The surface that this nanobody covers on Protein yippee-like, a eukaryotic protein, is formed by a stretch of loop together with nearby parts of helices and strands.

Target sequence: LVCLPTFHSYLPRSHRTYSCVHCRAHLARHEELISKSFQGSHGRAYLFNSVVNVGCGPAEQRLLLTGLHSVADIFCESCKTTLGWKYEQAFESSQKYKEGKFIIEMSHMVKENGWD

Starting nanobody: QVQLQESGGGLVQAGGSLRLSCTTSGFTSSPYAISWFRQAPGEEREFVGAIGSIERYTDYADSVEGRFTISRDNAKNTFYLQMNSLKTEDTAVYYCARSLDDNLLSEKERYYDVWGQGTQVTVSS

The predicted pose of the binder on its target:
């Protein structure tokens, strides 16, 4: 997995972003947000189509409330704080839409740029 | 087999209220999330709001937040969109749609697998 460099924007409304709570590295653009209604280990989590500046740990199988998944923990590439996980594989057909998508827990990010 | 049918559309004056219904049929088991979208003439279909199986999980577009409320009545297999303080820009065909997953409350229409036929809401000045 290759993480992209931080993206910058001068057009506030069209470039709303989320950043790491610890080091303010950019993590995701709002337009990549799929859903705000997921549950992480420490509360609410957001599902993103893509993220930047994250590293991935090894994939491991976990039995989640929605069935067996292969997931890899993700962390901020800059400061190494834990962020959430990437869905590598979903074994239930109804859950396949998650494959390749990223969970970032709400407690690990802050809104930045374009949130007027 | 699963079908959604909207109803309750019509003509209403600006500042008024209207409640839309989305009745599900052919559904057999699992809880699911329902969203409302709308499409004005010549525009792309846009997200209005969504509700999951747990009612406190709701999401609304900025343009309708505070004015629109989504609710569900599981006994009637029906979802509602209560629209208050209507504006002429709310004029559109309103659609309800079922998400691919119970907790998938997305603004993106590709994450919805069943759509209703739509109901027209017209807000006159």
């Amino acid at each position: 997995l290759v993480c992209l460099p931080t993206f910058h924007s001068y057009l506030p409304r069209s470039h709303r972003t989320y950043s790491c709570v610890h080091c303010r590295a950019h993590l995701a653009r709002h337009e990549e947000l799929i859903s705000k209604s997921f549950q992480g280990s420490h509360g609410r989590a957001y599902l993103f189509n893509s993220v930047v500046n994250v590293g991935c740990g090894p994939a491991e199988q976990r039995l989640l409330l929605t069935g067996l998944h292969s997931v890899a923990d993700i962390f901020c590439e800059s400061c190494k704080t834990t962020l959430g996980w990437k869905y590598e594989q979903a074994f239930e057909s109804s859950q396949k839409y998650k494959e390749g998508k990223f969970i970032i827990e709400m407690s690990h990010m802050v809104k930045e740029n374009g949130w007027d | 087999q699963v079908q959604l049918q909207e109803s309750g559309g019509g003509l209403v004056q600006a500042g008024g209220s209207l409640r839309l219904s989305c009745t599900t049929s052919g559904f057999t088991s699992s809880p699911y999330a329902i969203s409302w979208f709308r499409q004005a003439p010549g525009e792309e279909r846009e997200f209005v709001g969504a509700i999951g199986s747990i009612e406190r999980y709701t999401d609304y577009a900025d343009s309708v937040e505070g004015r629109f409320t989504i609710s569900r009545d599981n006994a009637k297999n029906t979802f509602y969109l209560q629209m208050n303080s209507l504006k002429t820009e709310d004029t559109a065909v309103y659609y309800c749609a079922r998400s691919l997953d119970d907790n998938l409350l997305s603004e993106k229409e590709r994450y919805y697998d069943v759509w209703g036929q739509g109901t027209q809401v017209t807000v006159s000045s």

Residues are numbered sequentially along each chain, without an antibody numbering scheme. All structures here are models, and the effects on binding are computed estimates that no experiment has checked. Each round tests a substitution against the baseline, the best design so far.

Problem 1. In the binder's CDR3, D101N turns an acid into its amide. How does the design fare?

Solution. It ranks worse, and the baseline stays. Binder Asp101 hydrogen-bonds to target Gln95 and Tyr97 and rests against that tyrosine, whereas the variant has no reliable pose. Asparagine is similar in shape, so the charge or the extra acceptor oxygen of aspartate probably matters.

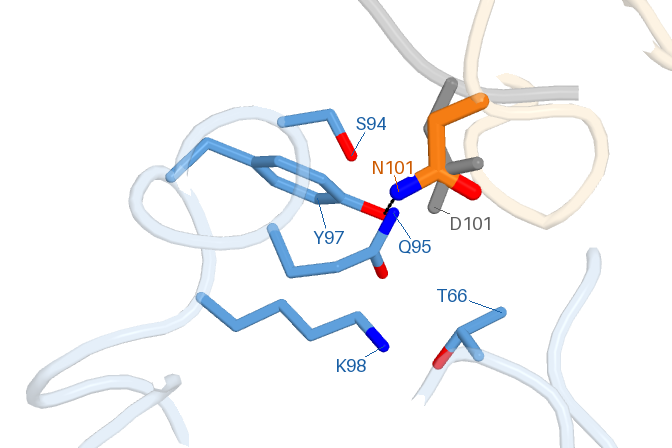
D101N near target Gln95 and Tyr97, with the old side chain gray, the new one orange and target residues blue. Each close-up shows one of several predicted models, with close polar atoms joined by dashes; some don't hold up in repeat predictions, and the text doesn't count them.

Problem 2. What follows when N103I puts a branched hydrophobic residue into CDR3?

Solution. The variant underperforms in silico and is dropped. Binder Asn103 makes a backbone hydrogen bond to target Ser35 and lies against Phe38. With isoleucine, the binder's placement becomes uncertain. Branching close to the main chain may disfavor the loop shape that this bond requires.

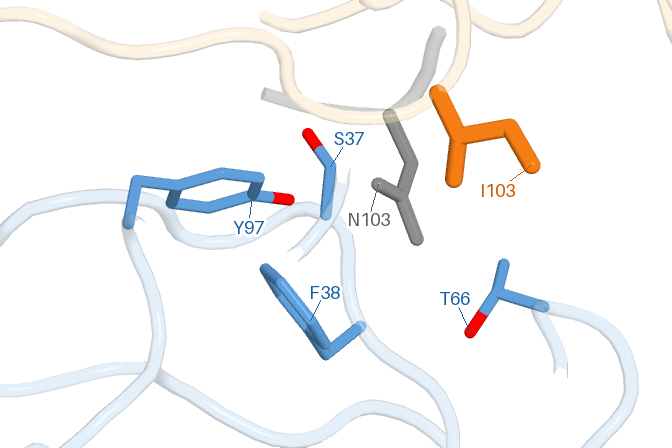
N103I beside target Ser37, Phe38 and Tyr97.

Problem 3. Y111T trades an aromatic CDR3 residue for a small polar one. What is the effect?

Solution. The design is predicted to bind far worse, so tyrosine remains. Binder Tyr111 leans on target Ile34 and Tyr97, spanning loop and helix. Threonine is probably too short to cover them, and the model finds no dependable arrangement for the variant.

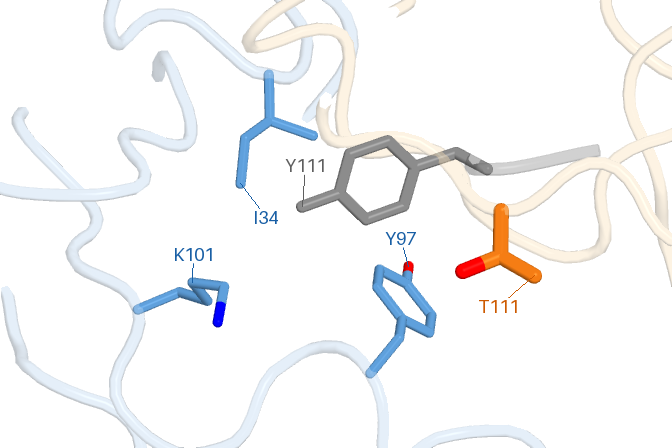
Y111T laid onto the earlier design's pose, with target Ile34, Tyr97 and Lys101.

Problem 4. E55R reverses a charge in CDR2. Where does this variant rank?

Solution. It ranks better and becomes the baseline. Neither glutamate nor arginine holds a steady contact with the target here, although binder Leu105 gains packing against target Ser37. The contacts at the substituted position do not explain the improvement.

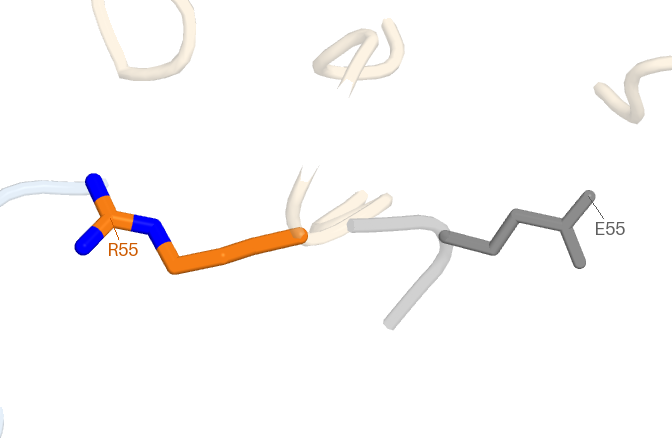
E55R with the old binder laid onto the new pose and no target residue near enough to draw.

Problem 5. With Arg55 in place, what does S106W, a much larger side chain in CDR3, do?

Solution. It is predicted to weaken binding greatly and is discarded. Binder Ser106 sits against target Ile34 and hydrogen-bonds to its backbone. Tryptophan lacks the hydroxyl and may be too bulky for so close an approach, though the variant's pose is too uncertain to show this.

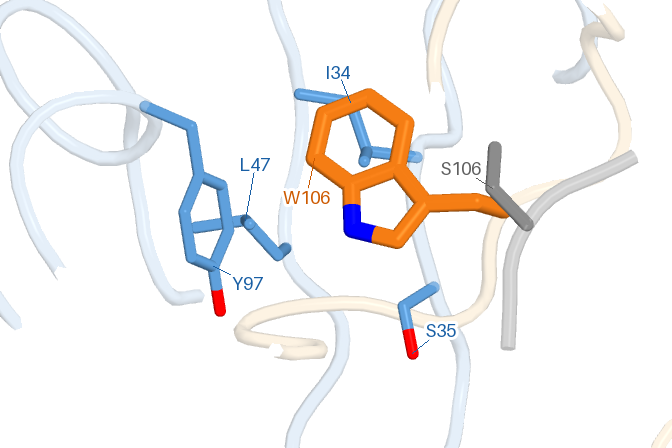
S106W laid onto the earlier design's pose, among target Ile34, Ser35, Leu47 and Tyr97.

Problem 6. How does D101N fare in the binder that now carries Arg55?

Solution. It ranks far worse, and Asp101 is retained. The baseline's aspartate still bonds to target Gln95 and Tyr97, and the amide again leaves the complex unresolved. The change in CDR2 apparently does not relieve the need for this carboxylate.

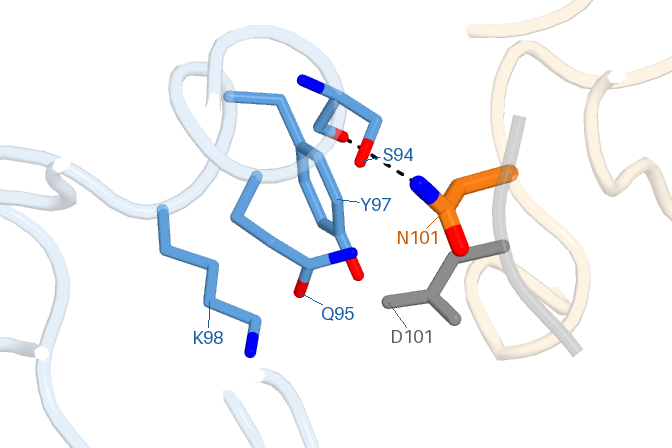
D101N with target Ser94, Gln95, Tyr97 and Lys98.

Problem 7. L100P introduces proline into CDR3. What is the result?

Solution. The variant outperforms the baseline in silico and replaces it. Binder Leu100 only grazes target Ser94, while proline brushes both Ser94 and Gln95. Such light contacts explain little. One possibility is that proline, by restricting the backbone, helps hold the neighboring Asp101 in position.

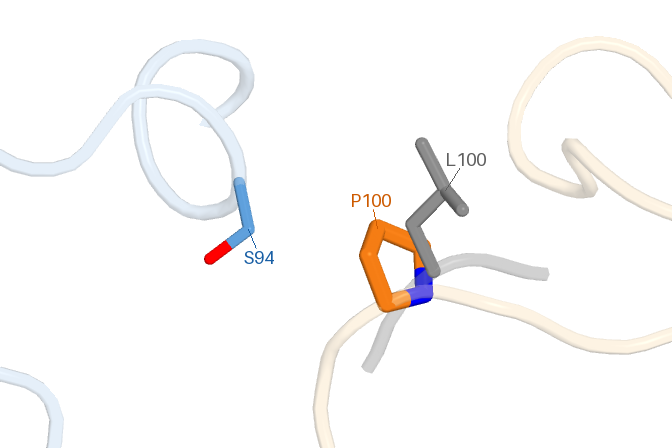
L100P next to target Ser94.

Problem 8. The baseline now includes Arg55 and Pro100. What happens with Y111N in CDR3?

Solution. Binding is predicted to be much weaker, so Tyr111 stays. Its ring contacts target Ile34 in this baseline, while the asparagine variant cannot be placed reliably. Together with the threonine result, this suggests that small polar groups cannot replace the ring's broad nonpolar face.

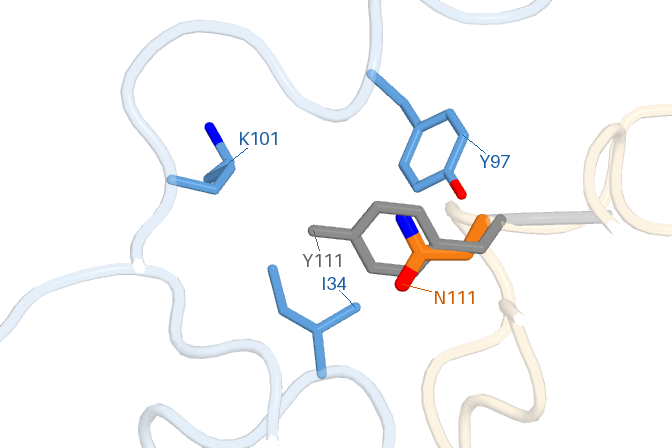
Y111N near target Ile34, Tyr97 and Lys101.

Problem 9. S106G removes a CDR3 side chain altogether. How does it compare?

Solution. It underperforms by a wide margin in silico and is set aside. Glycine has no hydroxyl to offer the backbone of target Ile34, and no convincing pose emerges. Crowding cannot explain this case, which points to the lost bond or to added loop flexibility.

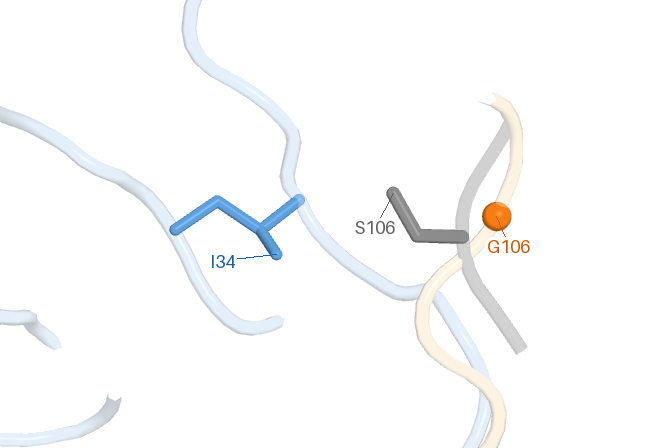
S106G beside target Ile34.

Problem 10. L104F exchanges an aliphatic CDR3 residue for an aromatic one. What does the model predict?

Solution. The variant ranks far worse, leaving leucine in place. Binder Leu104 nestles against target Tyr97, but with phenylalanine the binding arrangement is unclear. Both residues are hydrophobic, so the difficulty probably lies in fitting a larger, flat ring.

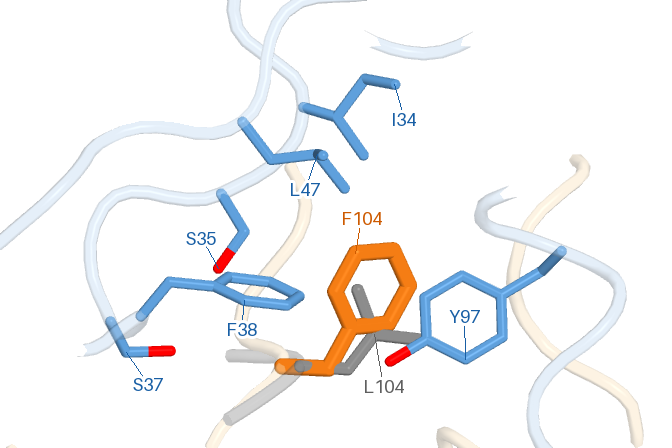
L104F among target Ile34, Phe38, Leu47 and Tyr97.

Problem 11. At the same position, what comes of the flexible, charged side chain of L104K?

Solution. It is predicted to bind far worse and is not kept. Leucine's contact with target Tyr97 gives way to a poorly defined complex. Burying a charge is costly, so the two substitutions together suggest that this site needs both nonpolar character and a particular shape.

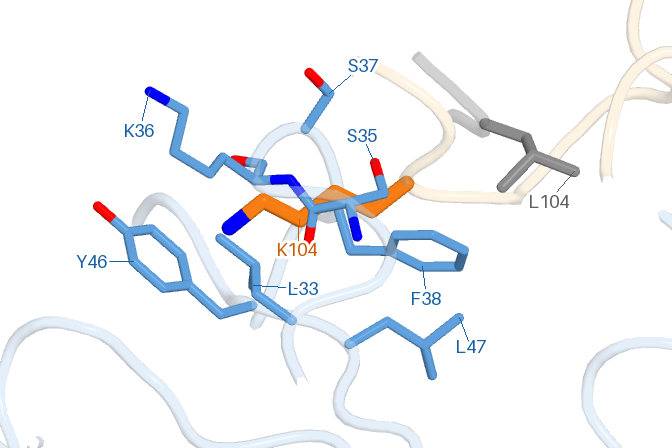
L104K laid onto the earlier design's pose, near target Ser35, Lys36, Phe38 and Leu47.

Problem 12. S106E places an acid in CDR3. How does the ranking respond?

Solution. The design ranks far worse, and serine is kept. Glutamate cannot donate a hydrogen bond, as serine may do to the backbone of target Ile34, and its variant lacks a trustworthy pose. Tryptophan, glycine and glutamate all remove the small hydroxyl, the simplest shared explanation for their results.

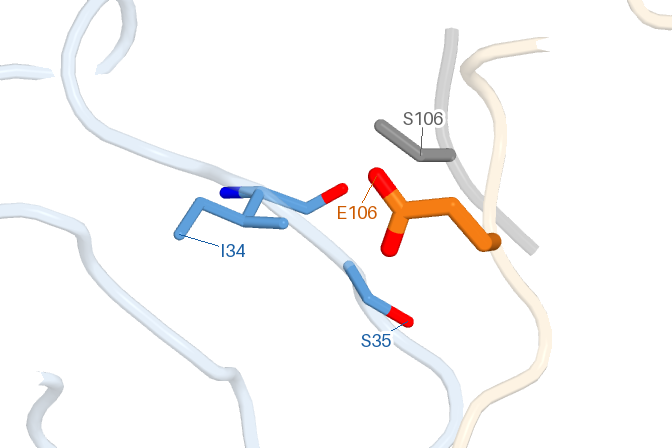
S106E with target Ile34 and Ser35.

Problem 13. Y57D replaces a CDR2 aromatic residue with a short acid. What is the outcome?

Solution. It is predicted to strengthen binding and joins the baseline. Binder Tyr57, which lay against target Arg44 in the starting design, hydrogen-bonds to Gln39 going into this round. Aspartate instead forms a salt bridge with Arg44 and a hydrogen bond to Ser37. Binder Arg55 now bonds to both the backbone and side chain of target Ser37, and binder Asn103 packs against that serine too. The charge pairing plausibly helps organize this wider network.

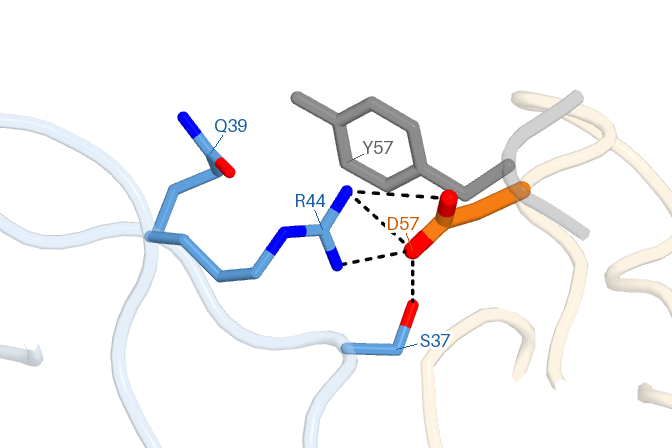
Y57D near target Ser37, Gln39 and Arg44.

Problem 14. D57S makes that position neutral but still polar. How does it perform?

Solution. It underperforms in silico, so Asp57 stays. Serine keeps neither the salt bridge to target Arg44 nor the bond to Ser37, and binder Arg55 loses its bond to the Ser37 side chain. Polarity alone seems insufficient here.

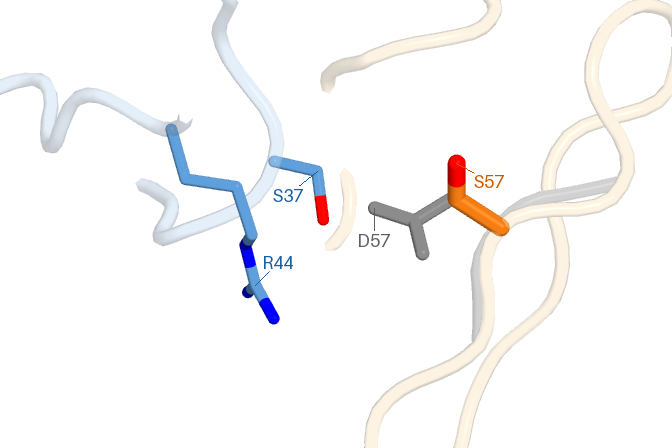
D57S beside target Ser37 and Arg44.

Problem 15. What does D57G, which leaves only backbone at this CDR2 position, do?

Solution. It is predicted to weaken binding sharply, and the baseline is unchanged. Aspartate's links to target Ser37 and Arg44 disappear, as does the bond from binder Arg55 to the Ser37 side chain. These losses match those with serine, so contacts do not explain the larger penalty; a more flexible loop might.

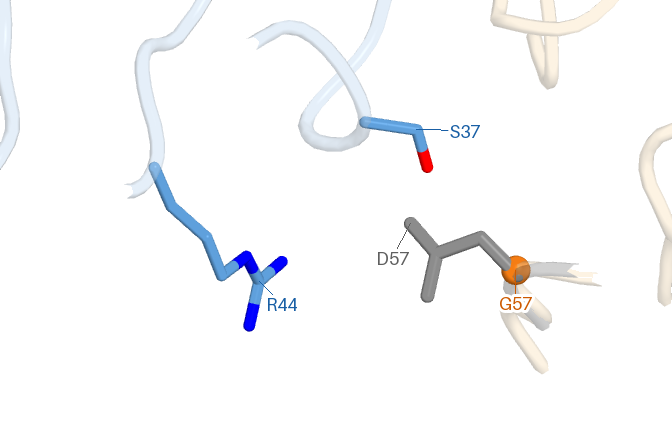
D57G with target Ser37 and Arg44.

The best design overall carries E55R, Y57D and L100P, and it ranks far better than the start, with a confidently modeled interface.

Final nanobody: QVQLQESGGGLVQAGGSLRLSCTTSGFTSSPYAISWFRQAPGEEREFVGAIGSIRRDTDYADSVEGRFTISRDNAKNTFYLQMNSLKTEDTAVYYCARSPDDNLLSEKERYYDVWGQGTQVTVSS

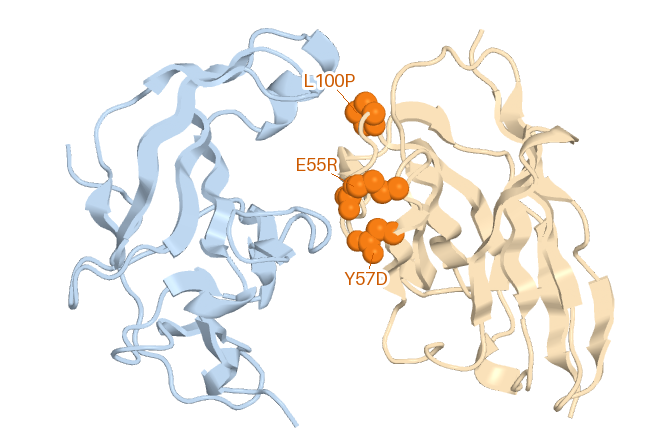
The final complex, with the target pale blue, the binder pale orange and the side chains changed by E55R, Y57D and L100P as orange spheres.

Against this target, the predictions favor a CDR3 that grips the loop around Ile34 and Ser35 while reaching the helix at Tyr97. On the binder, that means a carboxylate at 101, asparagine at 103, a leucine-sized aliphatic group at 104, a small hydroxyl at 106 and an aromatic ring at 111, with proline preferred to leucine at 100. Binder Leu105 and Lys108 add hydrogen bonds to target Ser35 and Glu31, respectively, though no round tests them.

In CDR2, the models favor an acid at 57 facing target Arg44 and arginine at 55, both bonding to target Ser37. They disfavor replacing either Asp57 or Asp101 with a neutral residue, putting isoleucine at 103, adding bulk or positive charge at 104, removing the hydroxyl at 106, or shrinking 111 to a small polar side chain.